# Recognition of an ASCH domain by a nanobody

The target is an ASCH domain-containing protein from Micrococcales, and the sequence used may represent only one domain of it. The site combines a helical face, a valine-rich strand and neighboring loops, which together present a largely nonpolar surface with acidic residues at its margins.

Target sequence: MSPDVAPDAAAPADLTAAARLWRAYLDASGDPDGPWTVDRFAVTAAYATEIAAWVRTRGKRTTCDLVTSYLAGRGHVPEVGDRWVLVDGDGAPVHVLRTTHVRVGVLDDGDEAFALAEGDGSYDAWRAAHLDYLGELCVGRGEVFDPAATPVVLETFEVLASAPEQEPVPGQETGPGRVG

Starting nanobody (VHH) sequence: QVQLVESGGGLVQAGDSLRLSCAASGRTDGIELMAWFRQAPGKEREFVAAIFWKNGSTYYADSVRGRFTISKDNAKNTVNLRMNSLKSEDTAIYYCAALVNDEDDDEDDGYMRIYWGQGTQVTVSS

Every structure and binding effect described here is computed, not measured. Residues are numbered sequentially along each chain, without an antibody numbering scheme.

In the starting model, the binder's CDR2 lies against the target loops around Val106, Glu143 and Pro151. CDR3 covers target Val77, Val102 and Val104 and reaches Glu79, while framework aromatics meet the target helix at Thr68 and Leu71. All mutations are in the binder. Each mutant is made from and compared with the reference, the best design so far, which is initially the starting nanobody.

## The CDR2 aromatics and the CDR3 face

With Phe52→Leu/Leu99→Phe, predicted affinity falls sharply. In the reference, binder Phe52 rests against target Gly105, Val106 and Pro151, and binder Leu99, in CDR3, sits among target Val67, Leu71, Val77 and Val104. The mutant cannot be placed reliably on the target. Losing a flat ring at one position or crowding the other could each be responsible.

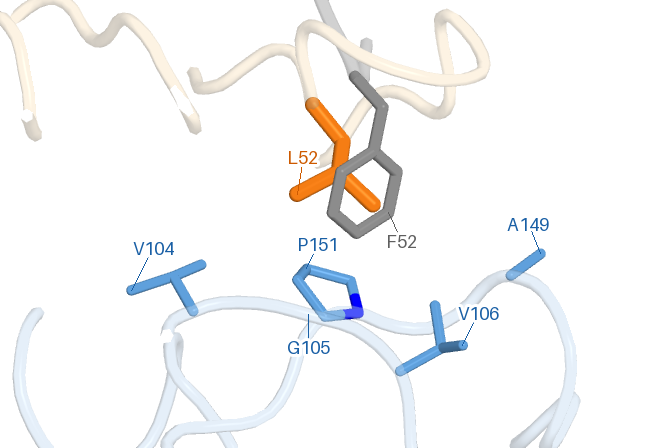
Phe52→Leu beside target Gly105, Val106 and Pro151, with the old side chain gray, the new one orange and target residues blue. Each close-up shows one of several predicted models, with close polar atoms joined by dashes; the description keeps to bonds found in a majority of the models.

Tyr59→Trp/Gly110→Glu is predicted to destabilize the complex severely. Binder Tyr59, in CDR2, hydrogen-bonds to target Glu143 and the Val144 backbone and lies against Thr150 and Pro151. Binder Gly110, in CDR3, only grazes target Val80, His101 and Val102. No dependable arrangement emerges for the mutant, but tryptophan is bulkier than tyrosine and lacks its hydroxyl, while glutamate adds charge to an already acidic loop.

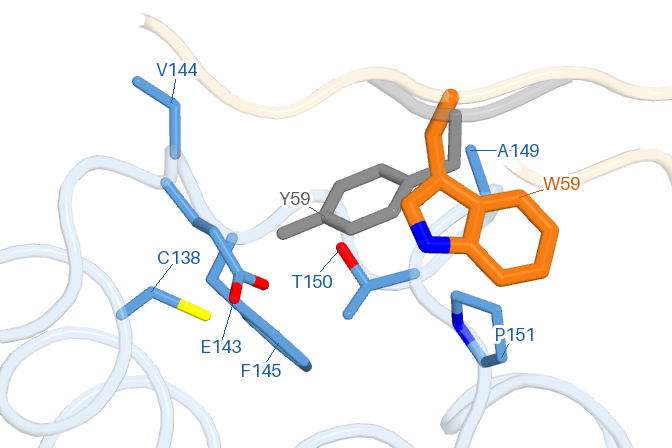
Tyr59→Trp laid onto the reference pose, near target Glu143, Val144 and Pro151.

The Met112→Lys/Ile114→Asn mutant is predicted to bind more weakly. Binder Met112 originally covers target Val77, Val102 and Val104, and binder Ile114 meets target Leu71, His76 and Val77. The mutant adopts a different pose, in which Lys112 merely brushes target Glu79 and binder Asn114 hydrogen-bonds to target Glu79 and the Val77 backbone. These polar bonds apparently fail to repay the lost nonpolar burial.

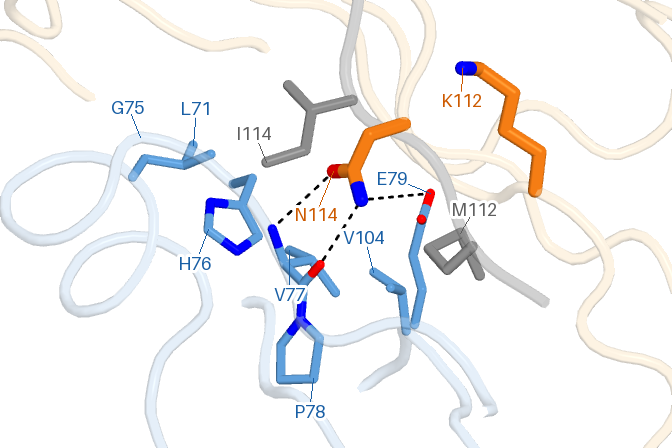
Met112→Lys/Ile114→Asn with target Leu71, His76, Val77, Glu79 and Val104.

For Phe52→Ser/Tyr59→Val, the modelled interface deteriorates greatly. Both CDR2 rings originally lean on target Pro151, a favorable kind of contact between aromatic and proline rings. The short replacements offer much less surface, and valine has no side-chain hydrogen bond to give, which may explain why no reliable binding geometry remains.

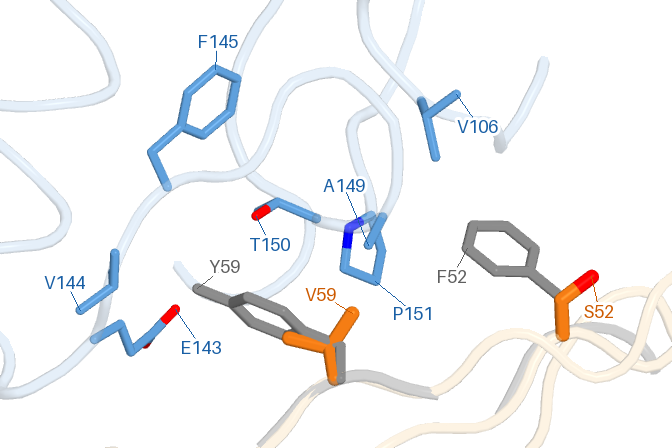
Phe52→Ser/Tyr59→Val laid onto the reference pose, near target Val106, Glu143 and Pro151.

Tyr59→Trp/Asp109→Thr brings a large decrease in predicted affinity. Binder Asp109, in CDR3, has only marginal contact with target Val80 and His101, and the mutant's contacts are uncertain. Tryptophan at binder position 59 now accompanies the same outcome with different partners, making it the likelier cause, although it is not tested alone.

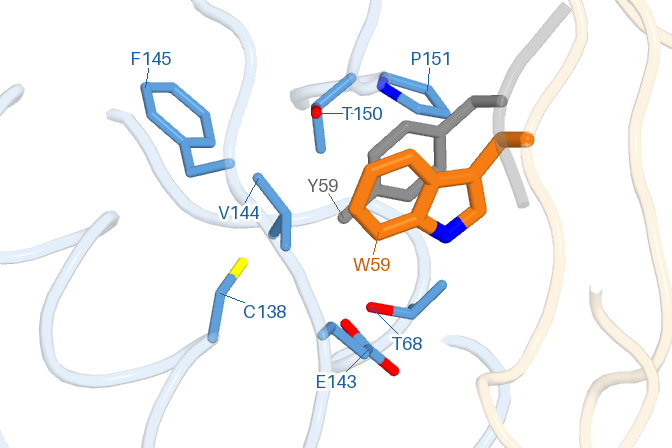
Tyr59→Trp with target Thr68, Glu143, Val144 and Pro151.

## The target's valine patch

With Asn55→Ser/Met112→Leu, predicted affinity rises, and this mutant becomes the reference. Binder position 55, in CDR2, makes no persistent target contact before or after. Leu112 covers target Val77, Val102 and Val104 just as methionine does, and binder Tyr59 gains contact with target Ala149. A branched, less flexible side chain may fit the valines at a lower entropic cost, though an indirect effect of binder Ser55 remains possible.

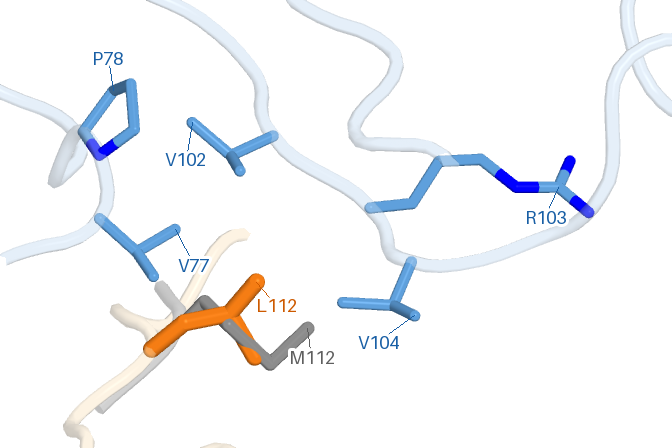
Met112→Leu against target Val77, Val102 and Val104.

Asp109→Leu/Leu112→Met is predicted to destabilize the complex. Binder Asp109 rests on target Val80 in the current reference, whereas leucine only skims Val80 and His101. Binder Met112 keeps the valine contacts, but Tyr59 loses target Ala149. Since binder Ser55 is retained, the result supports a preference for leucine at 112, with the change at 109 as a competing explanation.

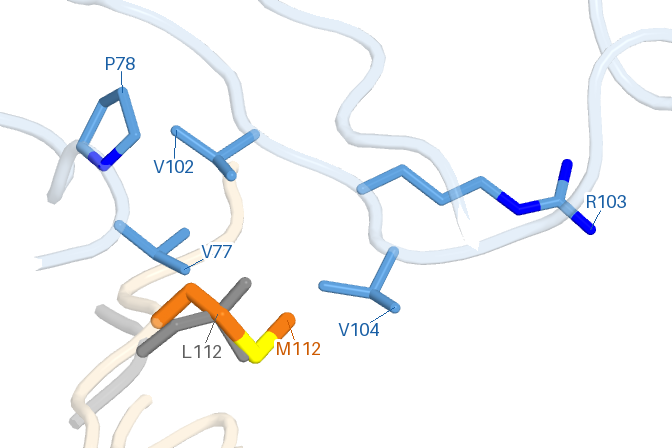
Leu112→Met against target Val77, Val102 and Val104.

## The helix and the flanking loops

The Leu33→Phe/Ile114→Leu mutant is predicted to bind far more weakly. Binder Leu33, in CDR1, touches target Pro151, while binder Ile114 lies against target Leu71, His76 and Val77. The mutant has no trustworthy placement. Both mutations preserve nonpolar character, so size or shape is the more plausible difficulty.

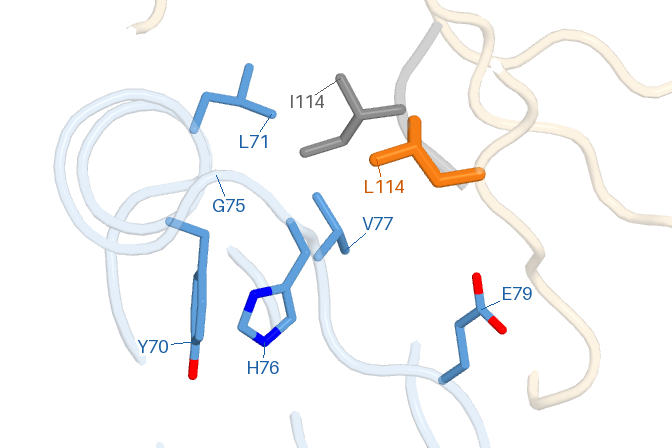
Ile114→Leu beside target Leu71, His76 and Val77.

Predicted affinity decreases steeply with Tyr59→Phe/Tyr111→Arg. The pose shifts, and binder Phe59 meets target Thr68 instead of bonding to Glu143 and Val144. Binder Phe47 slides to target Leu71 and Ala72, and binder Asp62 loses its backbone hydrogen bond with target Gly142. Binder Arg111 settles against target Val80, which tyrosine only grazes. The pattern suggests that the hydroxyl of binder Tyr59 holds this side of the interface in register.

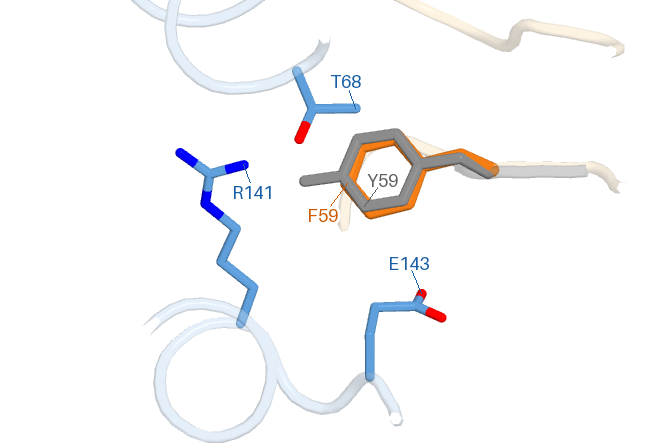
Tyr59→Phe near target Thr68, Arg141 and Glu143, with the old binder laid onto the new pose.

Thr58→Met/Ile114→Trp makes the modelled interface deteriorate severely. Binder Thr58, in CDR2, scarcely reaches target Ala149, whereas binder Ile114 already fits against target Leu71, His76 and Val77. An indole may be too large for that space, but with no credible geometry for the mutant, crowding remains an inference.

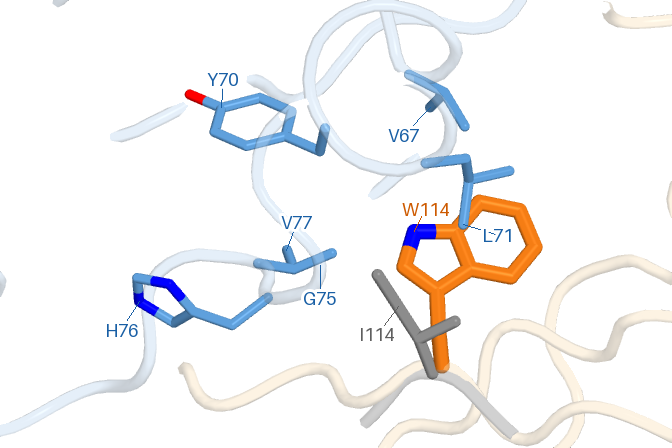
Ile114→Trp laid onto the reference pose, near target Leu71, His76 and Val77.

For Asp109→Arg/Arg113→Tyr, predicted affinity falls a long way. Binder position 109 gives up target Val80 and finds no lasting partner. Binder Arg113, in CDR3, forms a salt bridge with target Glu79, which tyrosine reduces to a glancing contact. The lost ion pair is a likely cost, and the new arginine does not replace it.

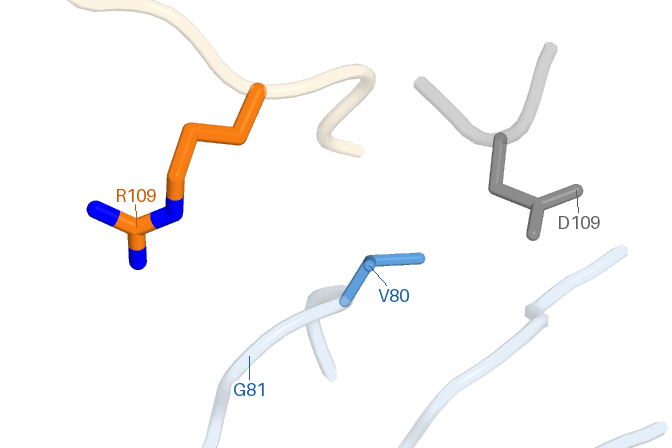
Asp109→Arg near target Val80 and Gly81, with the old binder laid onto the new pose.

## The surface around target Val104 and Pro151

Tyr59→His/Leu112→Asn is predicted to destabilize the complex greatly. Histidine is probably too short to reproduce tyrosine's bonds to target Glu143 and Val144, and asparagine brings a polar amide to the position that covers target Val77, Val102 and Val104. The new contacts cannot be assigned with confidence.

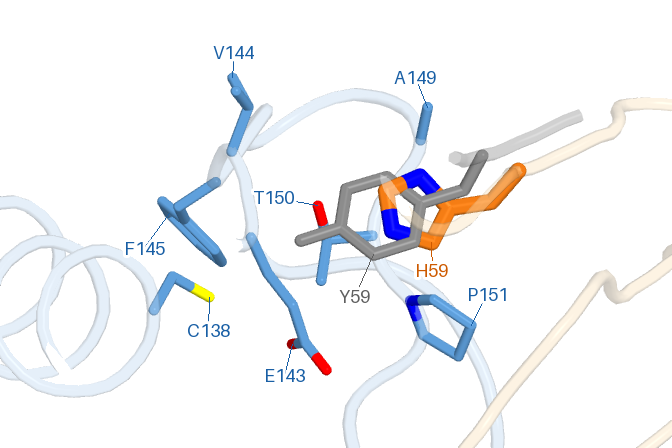
Tyr59→His with target Glu143, Val144, Ala149 and Pro151.

With Leu33→Gly/Leu99→Ser, the nanobody is predicted to bind much more weakly. In the reference, binder Leu33 contacts target Pro151, and binder Leu99 contacts target Val67 and Val104. The mutant finds no well-defined pose. Removing both leucines presumably leaves nonpolar surface uncovered and may also loosen the binder's loops.

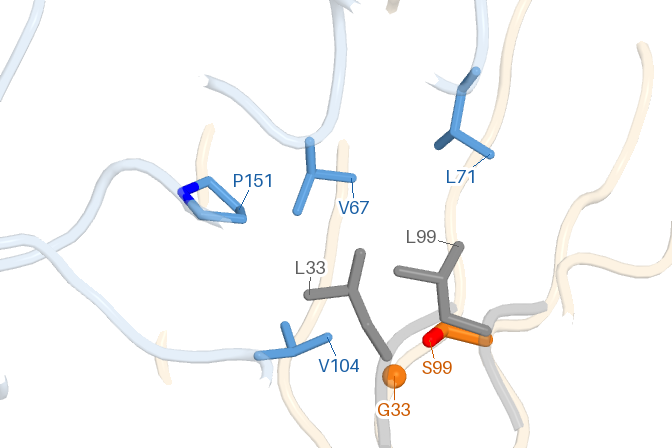
Leu33→Gly/Leu99→Ser laid onto the reference pose, near target Val67, Leu71, Val104 and Pro151.

Phe52→Asp/Tyr59→Leu causes a large fall in predicted affinity. The original rings span target Val104 to Val106 and the loop from Glu143 to Pro151, and the mutant cannot be positioned reliably. Aspartate would be costly to bury there, and leucine lacks a hydroxyl, so either change could contribute.

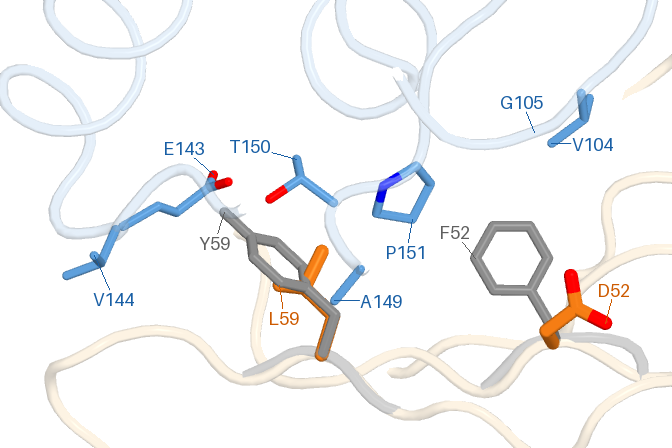
Phe52→Asp/Tyr59→Leu laid onto the reference pose, near target Val104, Glu143 and Pro151.

## CDR3 along the target strand, and the Glu143 loop

The modelled interface deteriorates sharply with Gly110→Ser/Arg113→Met. Binder position 110 exchanges a faint contact with target Val80 for equally faint ones with His101 and Val102. Binder Met113 has no stable partner, so the salt bridge to target Glu79 disappears. That loss is common to both replacements of binder Arg113, which strengthens the case for the ion pair.

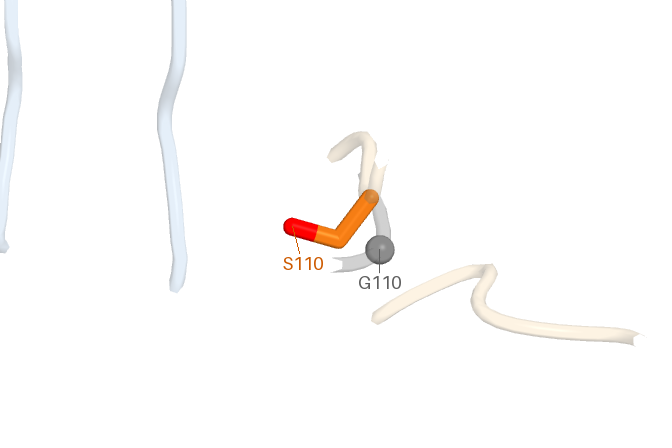
Gly110→Ser with the old binder laid onto the new pose and no target residue close enough to draw.

For Tyr59→Ser/Leu112→Asp, predicted affinity decreases greatly. Serine retains a hydroxyl but probably cannot carry it as far as target Glu143 and Val144. Aspartate resembles leucine in size yet would place a charge against the target's valine patch. The model yields no secure pose in which to check either explanation.

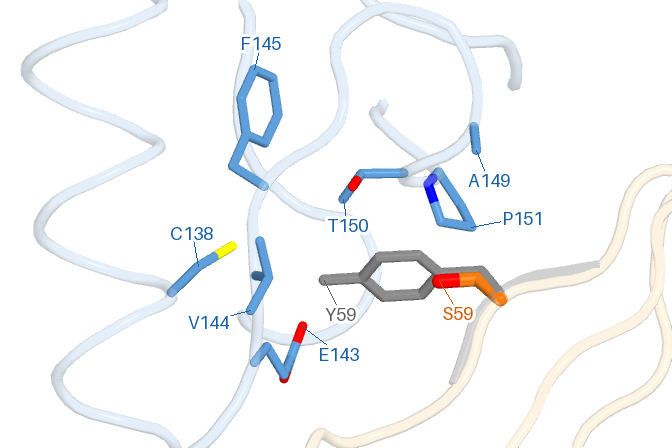
Tyr59→Ser laid onto the reference pose, near target Glu143, Val144 and Pro151.

The Tyr111→Lys/Ile114→Ala mutant is predicted to bind far more tightly and becomes the reference. Binder Tyr111 only brushes target Glu79 and Val80, whereas lysine lies against Val80 and forms a backbone-to-backbone hydrogen bond with target Val102. Binder Gly110 and Leu112 also gain backbone bonds with that valine, and binder Arg45, in the framework, bonds to the backbone of target Leu71.

Binder Ala114 retains only light contact with target Leu71, Gly75, His76 and Val77. Its small size may let CDR3 settle against the strand, or lysine may favor the required backbone conformation. The two effects are not separated, and the other positive residue tried at 111, arginine, is confounded by its accompanying mutation.

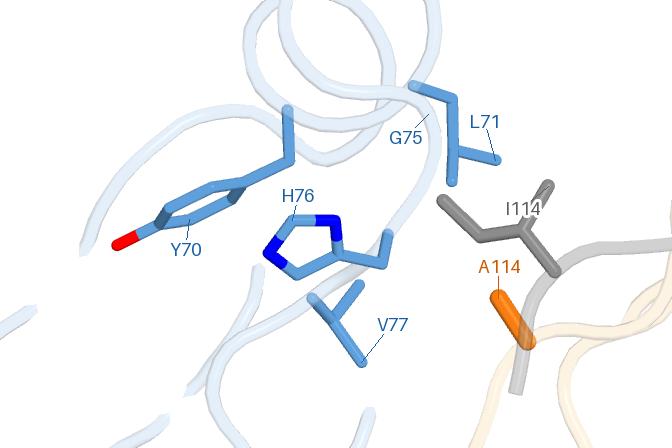
Ile114→Ala beside target Leu71, Gly75, His76 and Val77.

## The assembled interface

The best design overall carries Asn55→Ser/Tyr111→Lys/Met112→Leu/Ile114→Ala. Its interface is modelled with confidence, and its predicted affinity is far above that of the starting nanobody.

Final sequence: QVQLVESGGGLVQAGDSLRLSCAASGRTDGIELMAWFRQAPGKEREFVAAIFWKSGSTYYADSVRGRFTISKDNAKNTVNLRMNSLKSEDTAIYYCAALVNDEDDDEDDGKLRAYWGQGTQVTVSS

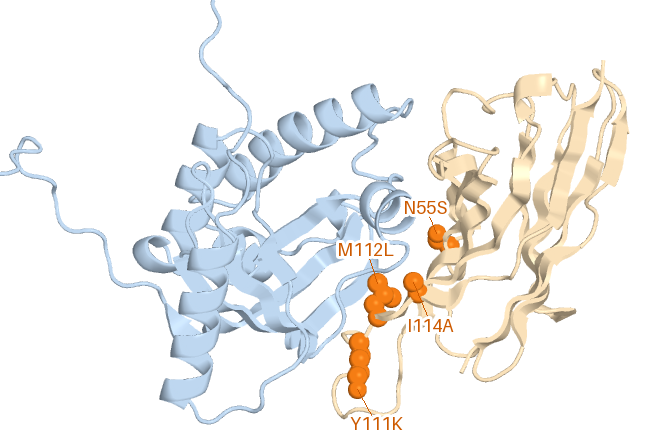
The whole final complex, with the target pale blue, the binder pale orange and side chains that differ from the start as orange spheres.

Because the mutations come in pairs, preferences at single positions are inferences. The predictions favor a nonpolar center, with binder Phe52 against target Gly105, Val106 and Pro151, and leucines at binder positions 33, 99 and 112 covering that proline and the target's valines. Polar anchors flank this center: binder Tyr59 reaches target Glu143 and Val144, and binder Arg113 pairs with target Glu79. The binder's framework aromatics Phe37, Phe47 and Trp116 cover the helix, although alternatives there are untested.

In CDR3, the predictions favor backbone pairing with target Val102, seen with binder Gly110, Lys111 and Leu112 alongside a small Ala114. They disfavor designs that replace either CDR2 ring, remove the arginine at 113, put polar or charged groups at 112, or add bulk at 99 or 114. The favored binder covers the nonpolar patch with well-fitting side chains while leaving its own backbone free to meet the target strand.